A minibinder for a LytTR family DNA-binding domain

The target is a LytTR family DNA-binding domain-containing protein from Runella sp.

Target sequence: MIKKESANSDFIFVKEGYDWVRVSIEDLLYIESDGNYLTFKEKSRKILTRMTMTEALEMLPQKHFFRIHKSYLVNLKHIQKIEKHQVSVLGNELVPISANARDEFMEALRQTWNVK

Starting minibinder sequence: SSALDALIPELMRLAEAGVPPPEVMRQGMARGVEIGLVTPENESDMWMRIFFRFARKLRRWQRREARRQAQ

The predicted pose of the binder on its target:
């Protein structure tokens, strides 16, 4: 299932099929939920794992990740542009932002990343 | 609606031509306004409807491209 590594580490392990795959927190752009699976989108690849969004939130450094939409968890570090309905992420990636989450999202950015 | 069904192929052509997905959605919303599909009253709902359909097709296309390049 999921293997946590908490010492000094900037990575986690998730299971893809029968393999344990290392996911770099720094390279992780966002996580997308689809049914019983999450896609962990890194800069160069996608990793598909059977996991709930709740489980992913428990594994990740929460101050750097935000549940920007019911189906998306975004790494605040890689946000490039915030628009009314969407957020552009590093690598020309797109993540939706719900109307209900917008105020909370902007507040999280101010507290974490000194956004004015 | 048939207008929404017709819009998605237009967005896919932009994506396949190399237009980044954020820009594809911006152009898609502008086109939706032009053709009367998108209004101030339905903007948020229509954005999500367009996005959901576009994202699913984009994901399938990207998987096909990845397989083709691996061959």
């Amino acid at each position: 299932m999921i293997k946590k590594e908490s010492a000094n580490s900037d990575f986690i392990f998730v299971k893809e099929g029968y393999d344990w795959v290392r996911v770099s927190i720094e390279d992780l752009l966002y996580i997308e939920s689809d049914g019983n699976y999450l896609t962990f989108k890194e800069k160069s690849r996608k990793i598909l794992t059977r996991m709930t969004m709740t489980e992913a939130l428990e594994m990740l450094p929460q101050k750097h990740f935000f549940r920007i939409h019911k189906s998306y968890l975004v790494n605040l570090k890689h946000i490039q542009k915030i628009e009314k309905h969407q957020v552009s992420v590093l690598g020309n990636e797109l993540v939706p932002i719900s109307a209900n989450a917008r105020d909370e999202f902007m507040e999280a950015l101010r507290q974490t990343w000194n956004v004015k | 609606s048939s207008a929404l069904d017709a819009l998605i192929p237009e967005l896919m052509r932009l994506a396949e031509a190399g237009v980044p997905p954020p820009e594809v959605m911006r152009q898609g919303m502008a086109r939706g306004v032009e053709i009367g599909l998108v209004t101030p009253e339905n903007e948020s709902d229509m954005w999500m409807r367009i996005f959901f359909r576009f994202a699913r097709k984009l994901r399938r296309w990207q998987r096909r491209e990845a397989r083709r390049q691996a061959q």

Every structure and every verdict on binding below comes from computation, read from modelled complexes and how convincing their interfaces look, and none of it has been measured.

1. Q: Does the replacement Met25→Ile, in helix 2 of the binder, undermine what the working design, here still the starting one, already does against the target?

A: Yes, it is predicted to undermine it, by a plain margin, so the starting design stays in place. The contacts cannot say why. Neither the methionine version nor the isoleucine version gives a modelled complex that can be trusted, so there is no reliable list of partners to compare. Both side chains are greasy and similar in size, though isoleucine is branched and stiffer.

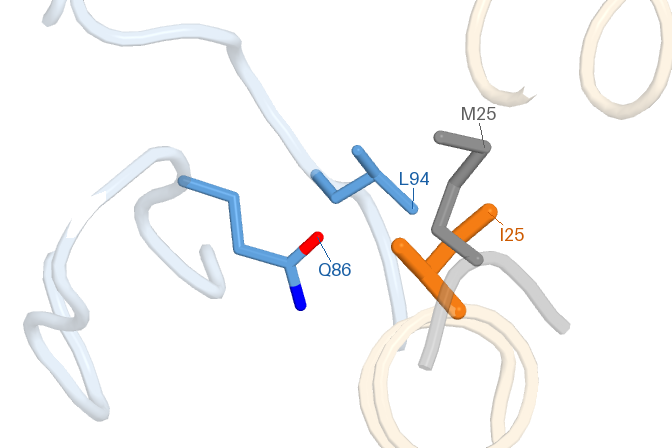
Met25→Ile on the binder, with the target's Gln86 and Leu94; the old side chain is gray, the new one orange and the target's residues blue. Dashes in these pictures mark polar contacts in a single prediction; the description keeps to bonds found in a majority of the models.

2. Q: Could Ala55→Arg, in helix 3 of the binder, boost its affinity for the target?

A: Yes, it is predicted to boost binding, and by a large margin. Arg55 joins the working design. With alanine the model offers no dependable arrangement of the two proteins. With arginine it does, and Arg55 forms a salt bridge with the target's Glu32 and a hydrogen bond to the target's Tyr72. Alanine is small and uncharged, so it could make neither contact. The likely reason for the predicted gain is that a long, positive side chain now meets a negative residue on the target.

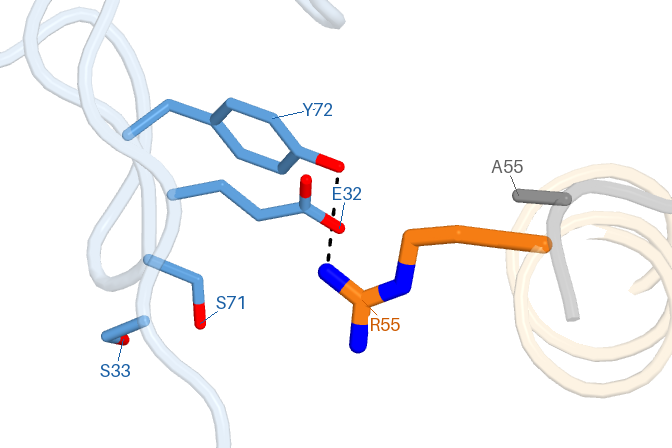
Ala55→Arg on the binder, with the target's Glu32, Ser33, Ser71 and Tyr72.

3. Q: Does Phe51→Tyr/Arg55→His, a double replacement in helix 3, hurt the binder's binding?

A: Yes, it is expected to hurt binding badly, and the working design keeps Phe51 and Arg55. Before the step, Phe51 rests against the target's Tyr72, Leu94 and Pro96, while Arg55 holds its salt bridge with Glu32 and its hydrogen bond to Tyr72. Afterwards the model no longer settles on a believable complex, so neither new residue has contacts to report. Histidine is shorter than arginine and mostly uncharged at neutral pH, which probably weakens the pairing with Glu32. Tyrosine also adds a polar group at a greasy spot, and the two effects cannot be separated here.

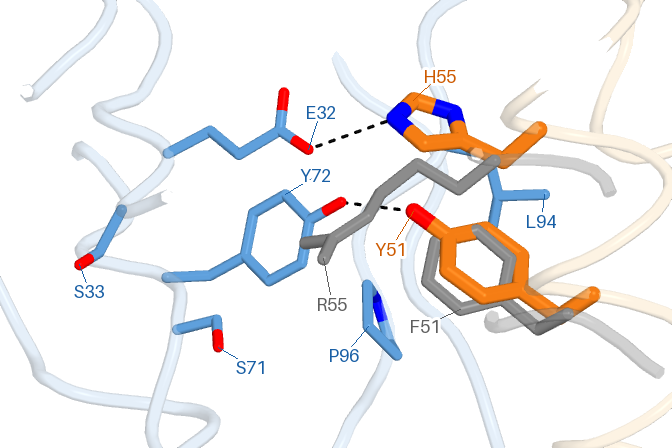
Phe51→Tyr/Arg55→His on the binder, with the target's Glu32, Ser33, Ser71, Tyr72, Leu94 and Pro96.

4. Q: Does Pro22→Glu/Glu43→Arg, one change in helix 2 and one in helix 3, undermine what the working design already does well against the target?

A: Yes, the predictions say it undermines it severely, and neither replacement is kept. In the working design, Pro22 lies against the target's Asn92 and Leu94, and its backbone hydrogen-bonds to Gln86. Glu43 forms a salt bridge with the target's Lys84 and both hydrogen-bonds to and packs against His85. After the step, the modelled complex is no longer dependable. A likely contributor is the reversed charge at position 43, where arginine would face a lysine of the same sign. The change at position 22 may matter as well.

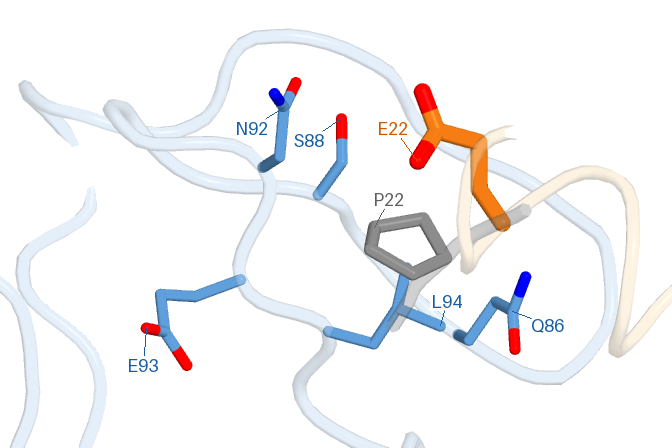
Pro22→Glu on the binder, with the target's Gln86, Ser88, Asn92, Glu93 and Leu94.

5. Q: Could Met25→Tyr/Arg55→Gln, in helices 2 and 3, boost the binder's affinity for the target?

A: No, it is predicted to reduce binding, and by a large margin. The working design is unchanged. There, Met25 sits against the target's Leu94, and Arg55 makes its salt bridge with Glu32 and hydrogen bond to Tyr72. With both replacements the model has no trustworthy complex to offer. Glutamine is polar but carries no charge, so it cannot form a salt bridge with Glu32, which may explain part of the loss. How much the bulkier tyrosine adds is unknown from this pair.

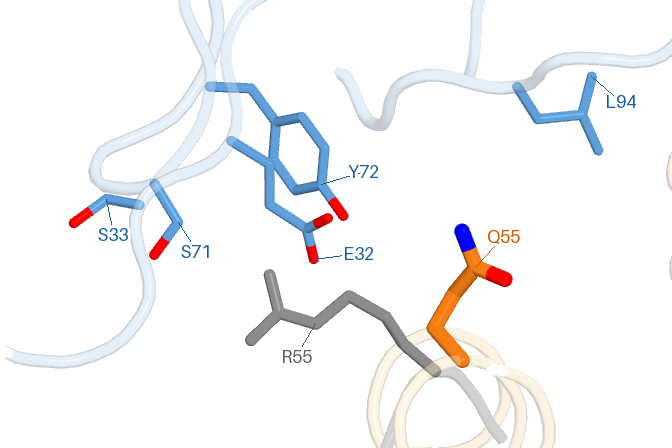
Arg55→Gln on the binder, with the target's Glu32, Ser33, Ser71, Tyr72 and Leu94.

6. Q: Does Trp47→Leu, in helix 3, hurt the binder's binding?

A: Yes, it is predicted to hurt binding heavily, and tryptophan stays in the working design. Trp47 covers a run of target residues: His85, Gln86, Leu94 and Pro96. With leucine the complex can no longer be modelled with any assurance. This replacement is made alone, so the loss belongs to position 47. Leucine is still greasy, but it is smaller and has no aromatic ring, so it probably cannot fill the place of the larger side chain.

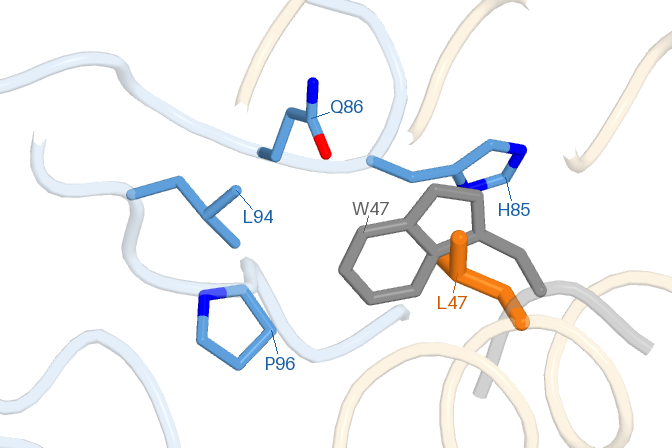
Trp47→Leu on the binder, with the target's His85, Gln86, Leu94 and Pro96.

7. Q: Does Ser44→Phe/Arg55→Lys, both in helix 3, undermine what the working design already does well against the target?

A: Yes, it is predicted to undermine it, by a plain margin rather than a drastic one, and the step is set aside. The contacts do not explain this. Ser44 has only a marginal contact with the target's His85, whereas Phe44 lies against Lys84, His85 and Ala99. Lys55 keeps both of arginine's partnerships, the salt bridge with Glu32 and the hydrogen bond to Tyr72. On paper nothing is lost and something is gained, yet the design ranks lower. Contacts alone do not settle how good an interface is.

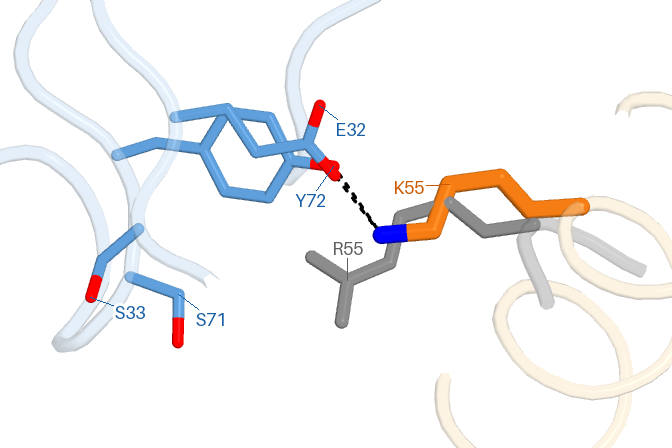
Arg55→Lys on the binder, with the target's Glu32, Ser33, Ser71 and Tyr72.

8. Q: Could Arg26→Leu, in helix 2, boost the binder's affinity for the target?

A: No, it is predicted to reduce binding, again by a plain margin, so Arg26 remains. Arg26 has a mixed position: it forms a salt bridge with the target's Glu83 but also lies near Lys81, which has the same charge. Leu26 still touches Glu83, though only by packing. Leucine removes the unfavorable neighbor and the favorable pairing together, and the simplest inference is that the salt bridge is worth more than the relief from Lys81.

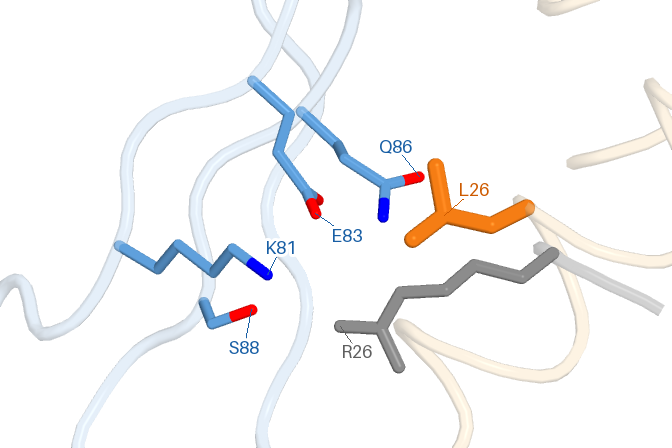
Arg26→Leu on the binder, with the target's Lys81, Glu83, Gln86 and Ser88.

9. Q: Does Pro22→Gln/Glu43→Gln, in helices 2 and 3, hurt the binder's binding?

A: Yes, it is expected to hurt binding by a large margin, and the working design keeps proline and glutamate. Pro22 again gives up its packing on the target's Asn92 and Leu94 and its backbone hydrogen bond to Gln86. Glu43 gives up its salt bridge with Lys84 and its contacts with His85. Nothing replaces them, because the model finds no convincing complex. Gln43 is close to glutamate in size but lacks its charge, so losing the attraction to Lys84 is a plausible part of the cause. The pair does not show which position matters more.

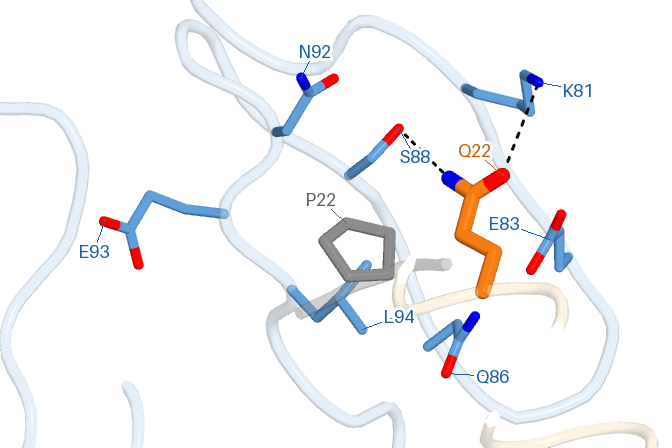
Pro22→Gln on the binder, with the target's Lys81, Glu83, Gln86, Ser88, Asn92, Glu93 and Leu94.

10. Q: Does Phe51→Trp/Arg59→Leu, both in helix 3, undermine what the working design already does well against the target?

A: No, it is predicted to keep pace, coming out about level. With no clear gain, it is not carried forward. Trp51 still packs on the target's Leu94 and Pro96 but no longer on Tyr72. Arg59 loses its salt bridge with Glu32, and Leu59 has only a faint contact with Lys46. Elsewhere, the binder's Pro22 picks up packing on Ser88. Leucine has no charge to offer Glu32, so something may be making up for that loss, but the pair cannot show what.

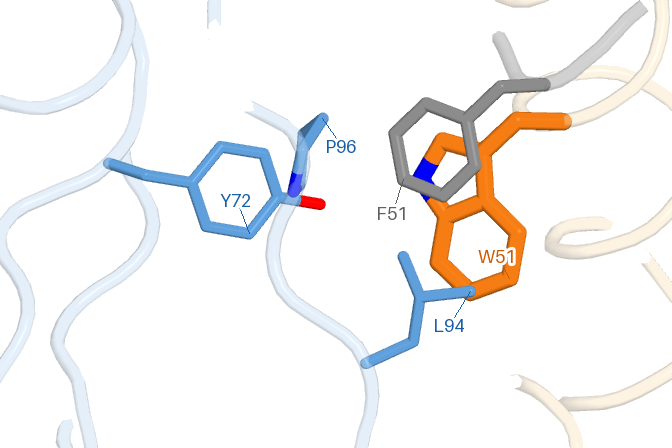
Phe51→Trp on the binder, with the target's Tyr72, Leu94 and Pro96.

11. Q: Could Trp47→Tyr/Phe51→Trp, both in helix 3, boost the binder's affinity for the target?

A: Yes, it is predicted to boost binding, by a plain margin, and both replacements enter the working design. Tyr47 keeps its place against the target's His85 and Gln86 and adds a hydrogen bond to Gln86, while giving up tryptophan's contacts with Leu94 and Pro96. Trp51 still covers Leu94 and Pro96, and it trades phenylalanine's packing on Tyr72 for a hydrogen bond to that residue. The binder's Arg55 also gains packing on Glu32. Both new side chains are aromatic and can also hydrogen-bond, which may be why the exchange pays. The credit belongs to the pair.

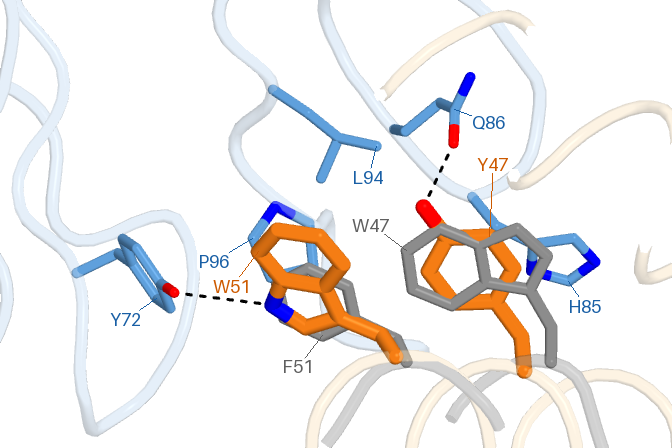
Trp47→Tyr/Phe51→Trp on the binder, with the target's Tyr72, His85, Gln86, Leu94 and Pro96.

12. Q: Does Pro22→Gly/Arg59→Lys, in helices 2 and 3, hurt the binder's binding?

A: Yes, it is predicted to hurt binding, by a plain margin, and the working design stays as it was. Gly22 keeps the backbone hydrogen bond to the target's Gln86 but loses proline's packing on Asn92 and Leu94. Arg59 has a hydrogen bond to Tyr30 and a salt bridge with Glu32. Lys59 keeps the salt bridge, adds another with Asp34 and loses Tyr30. Since position 59 remains well paired, the missing proline side chain is a reasonable suspect, though not a proven one.

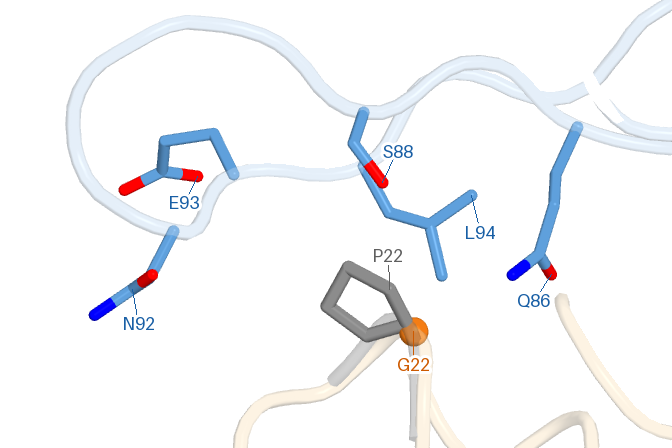
Pro22→Gly on the binder, with the target's Gln86, Ser88, Asn92, Glu93 and Leu94.

13. Q: Does Met48→Tyr/Arg55→Ala, both in helix 3, undermine what the working design already does well against the target?

A: Yes, the predictions have it undermining the design severely, and it is dropped. Position 48 looks richer afterwards. Met48 packs on the target's His69 and Pro96, while Tyr48 keeps both, adds Ile97 and Ser98, and hydrogen-bonds to the backbone of Ile97, Ser98 and Ala99. Position 55 is emptied: Arg55 packs on and pairs with Glu32, and Ala55 has no lasting partner on the target. The likely reading is that the new contacts do not make up for the lost charge pairing.

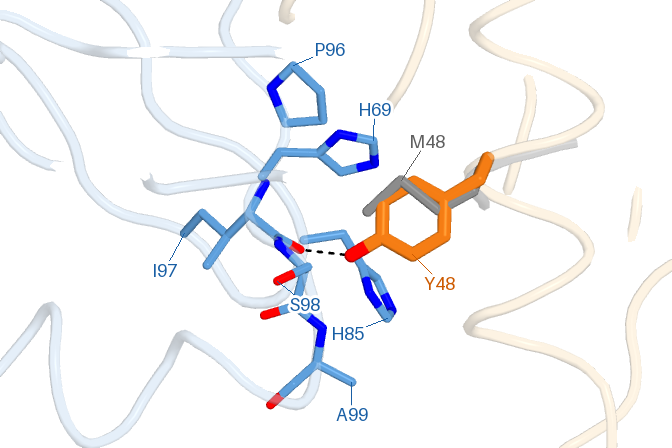
Met48→Tyr on the binder, with the target's His69, His85, Pro96, Ile97, Ser98 and Ala99.

14. Q: Could Met25→Phe/Arg59→His, in helices 2 and 3, boost the binder's affinity for the target?

A: No, it is predicted to reduce binding, with a large drop, so both original residues stay. Met25 packs on the target's Leu94, and Arg59 has its hydrogen bond to Tyr30 and salt bridge with Glu32. After the step the modelled complex cannot be relied on, and no new contacts can be read from it. Histidine is a weaker source of positive charge than arginine, which may loosen the hold on Glu32. Phenylalanine's share in the loss is open.

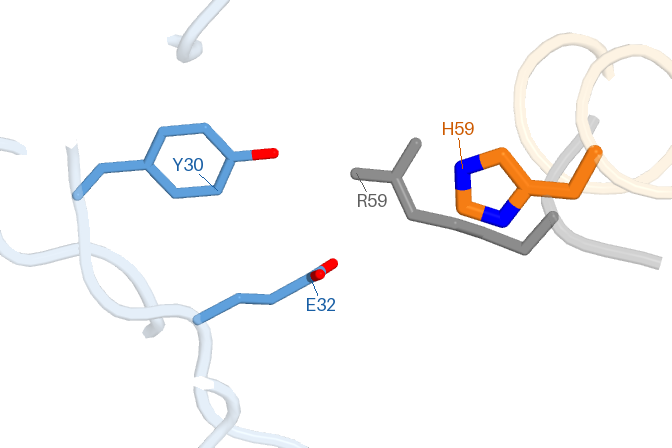
Arg59→His on the binder, with the target's Tyr30 and Glu32.

15. Q: Does Arg55→Gln, made alone in helix 3, hurt the binder's binding?

A: Yes, it is expected to hurt binding by a large margin, and arginine stays. Here the model does show where the new side chain goes. Gln55 hydrogen-bonds to the target's Glu32 and Tyr72, so it reaches the same neighborhood. What disappears is the salt bridge with Glu32 and the packing on it. With no other replacement in play, the loss can be assigned to position 55, and the missing positive charge is the likeliest reason.

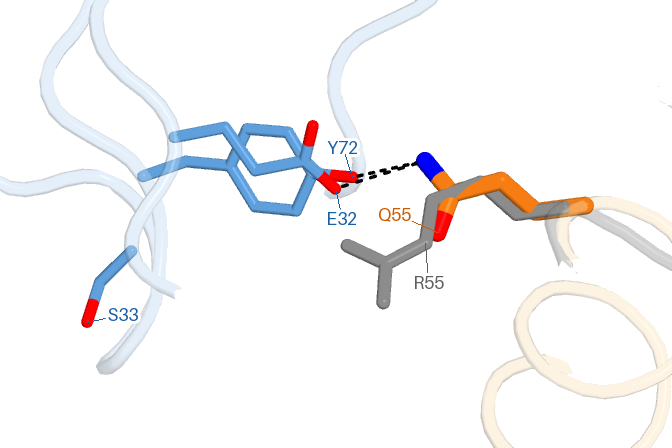
Arg55→Gln on the binder, with the target's Glu32, Ser33 and Tyr72.

16. Q: Does Met48→Gln/Gln62→Glu, both in helix 3, undermine what the working design already does well against the target?

A: No, it is predicted to build on it, by a plain margin, and both replacements are carried forward. Gln48 exchanges methionine's packing on the target's His69 and Pro96 for hydrogen bonds to His69 and to the backbone of Ile97. Gln62 has no lasting partner, whereas Glu62 forms a salt bridge with Lys46. The binder's Pro22 also gains packing on Glu93, and its Phe52 on Ser71. A negative side chain opposite a lysine is a sensible source of gain, but the two changes are not tested apart.

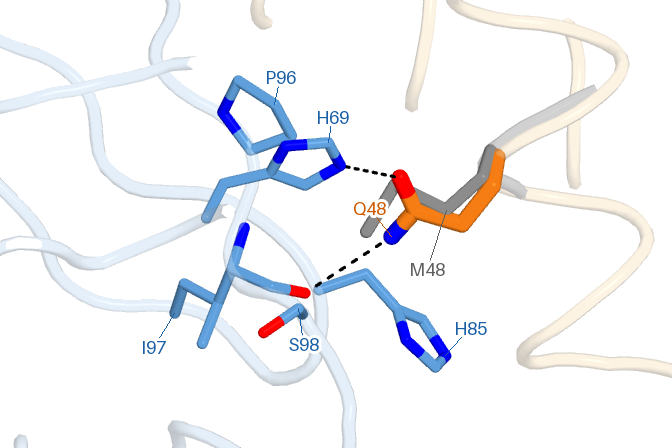
Met48→Gln on the binder, with the target's His69, His85, Pro96, Ile97 and Ser98.

17. Q: Could Ser44→Glu/Arg55→Met, both in helix 3, boost the binder's affinity for the target?

A: No, it is predicted to reduce binding, and by a large margin, so the working design does not change. Ser44 has slight contacts with the target's His85 and Ala99. Glu44 does much more: it hydrogen-bonds to His85 and to the backbone of Ala99, packs on Ala99 and forms a salt bridge with Arg102. Met55, however, has no lasting partner, where Arg55 had packing and a salt bridge with Glu32 and a hydrogen bond to Tyr72. The binder's Trp51 also shifts, packing on His69 and Tyr72 but losing Leu94 and its hydrogen bond to Tyr72, and Phe52 loses His69. Methionine has length but no charge, which probably accounts for much of the drop.

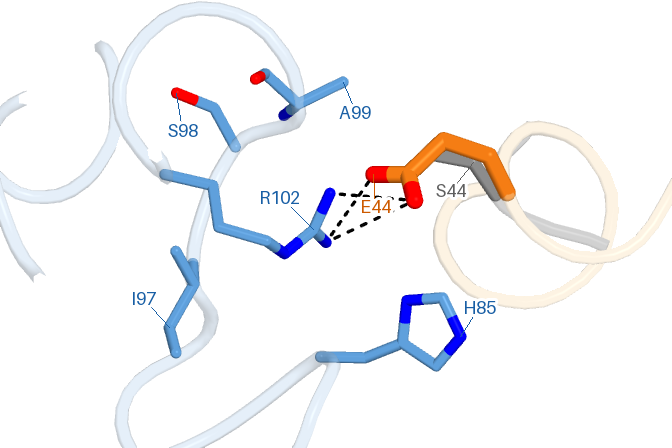
Ser44→Glu on the binder, with the target's His85, Ile97, Ser98, Ala99 and Arg102.

18. Q: Does Arg26→Gln/Glu43→Gln, in helices 2 and 3, hurt the binder's binding?

A: Yes, it is predicted to hurt binding severely, and neither replacement is adopted. Arg26 packs on and pairs with the target's Glu83, despite Lys81 nearby, and Glu43 pairs with Lys84 and packs on His85. Glutamine at both places removes two charged side chains of the binder at once, and the model then yields no complex worth trusting. Losing both salt bridges is the likely cause, though the share of each is unknown.

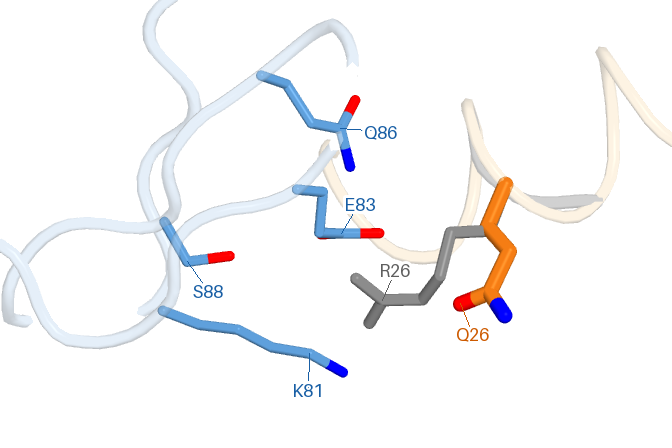
Arg26→Gln on the binder, laid onto the earlier design's pose, with the target's Lys81, Glu83, Gln86 and Ser88.

The best design overall is the one reached at step 16. It carries Ala55→Arg, Trp47→Tyr, Phe51→Trp, Met48→Gln and Gln62→Glu, and it is predicted to bind far better than the starting design.

Final minibinder sequence: SSALDALIPELMRLAEAGVPPPEVMRQGMARGVEIGLVTPENESDMYQRIWFRFRRKLRRWERREARRQAQ

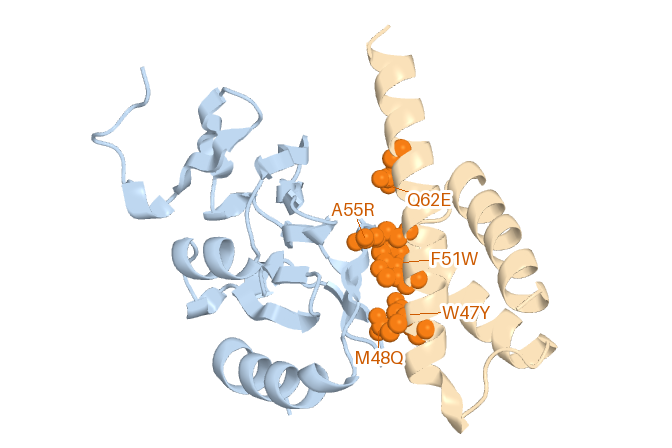
The whole final complex, with the target in pale blue, the binder in pale orange and the side chains that differ from the start as orange spheres.

Q: What does this target want from a binder?

A: The predictions favor, above all, an arginine at position 55 of the binder, facing the target's Glu32 and Tyr72. Installing it brings the largest predicted gain, and glutamine, tested alone, loses heavily. Histidine, alanine and methionine also do badly there, though always alongside another change. Even lysine, which keeps the same partners, comes with a poorer result, again in a pair.

Next comes an aromatic surface in helix 3. Position 47 wants a ring against His85 and Gln86: leucine fails alone in the predictions, while tyrosine succeeds together with tryptophan at 51, which covers Leu94 and Pro96. Phe52, never varied, packs on His69, Ser71 and Tyr72.

Around this core, opposite charges should meet. Arg26 suits Glu83, and replacing it with leucine alone is predicted to weaken binding. Glu43 suits Lys84, and Glu62 suits Lys46, but these two are tested only in pairs. Arg59 also pairs with Glu32, yet it seems less critical, since leucine there, alongside Trp51, comes out level. Gln48, accepted together with Glu62, suits His69 and the backbone of Ile97.

In helix 2, Pro22 and Met25 are best left alone. Every substitute tried at either one ranks lower, though only isoleucine at 25 is tested by itself, and that was before the model had a dependable complex.

What to avoid, as far as the predictions go, is removing or reversing a paired charge, shrinking the aromatic surface, or counting contacts as if all were equal. New contacts at positions 44 and 48 do not rescue designs that also change Arg55.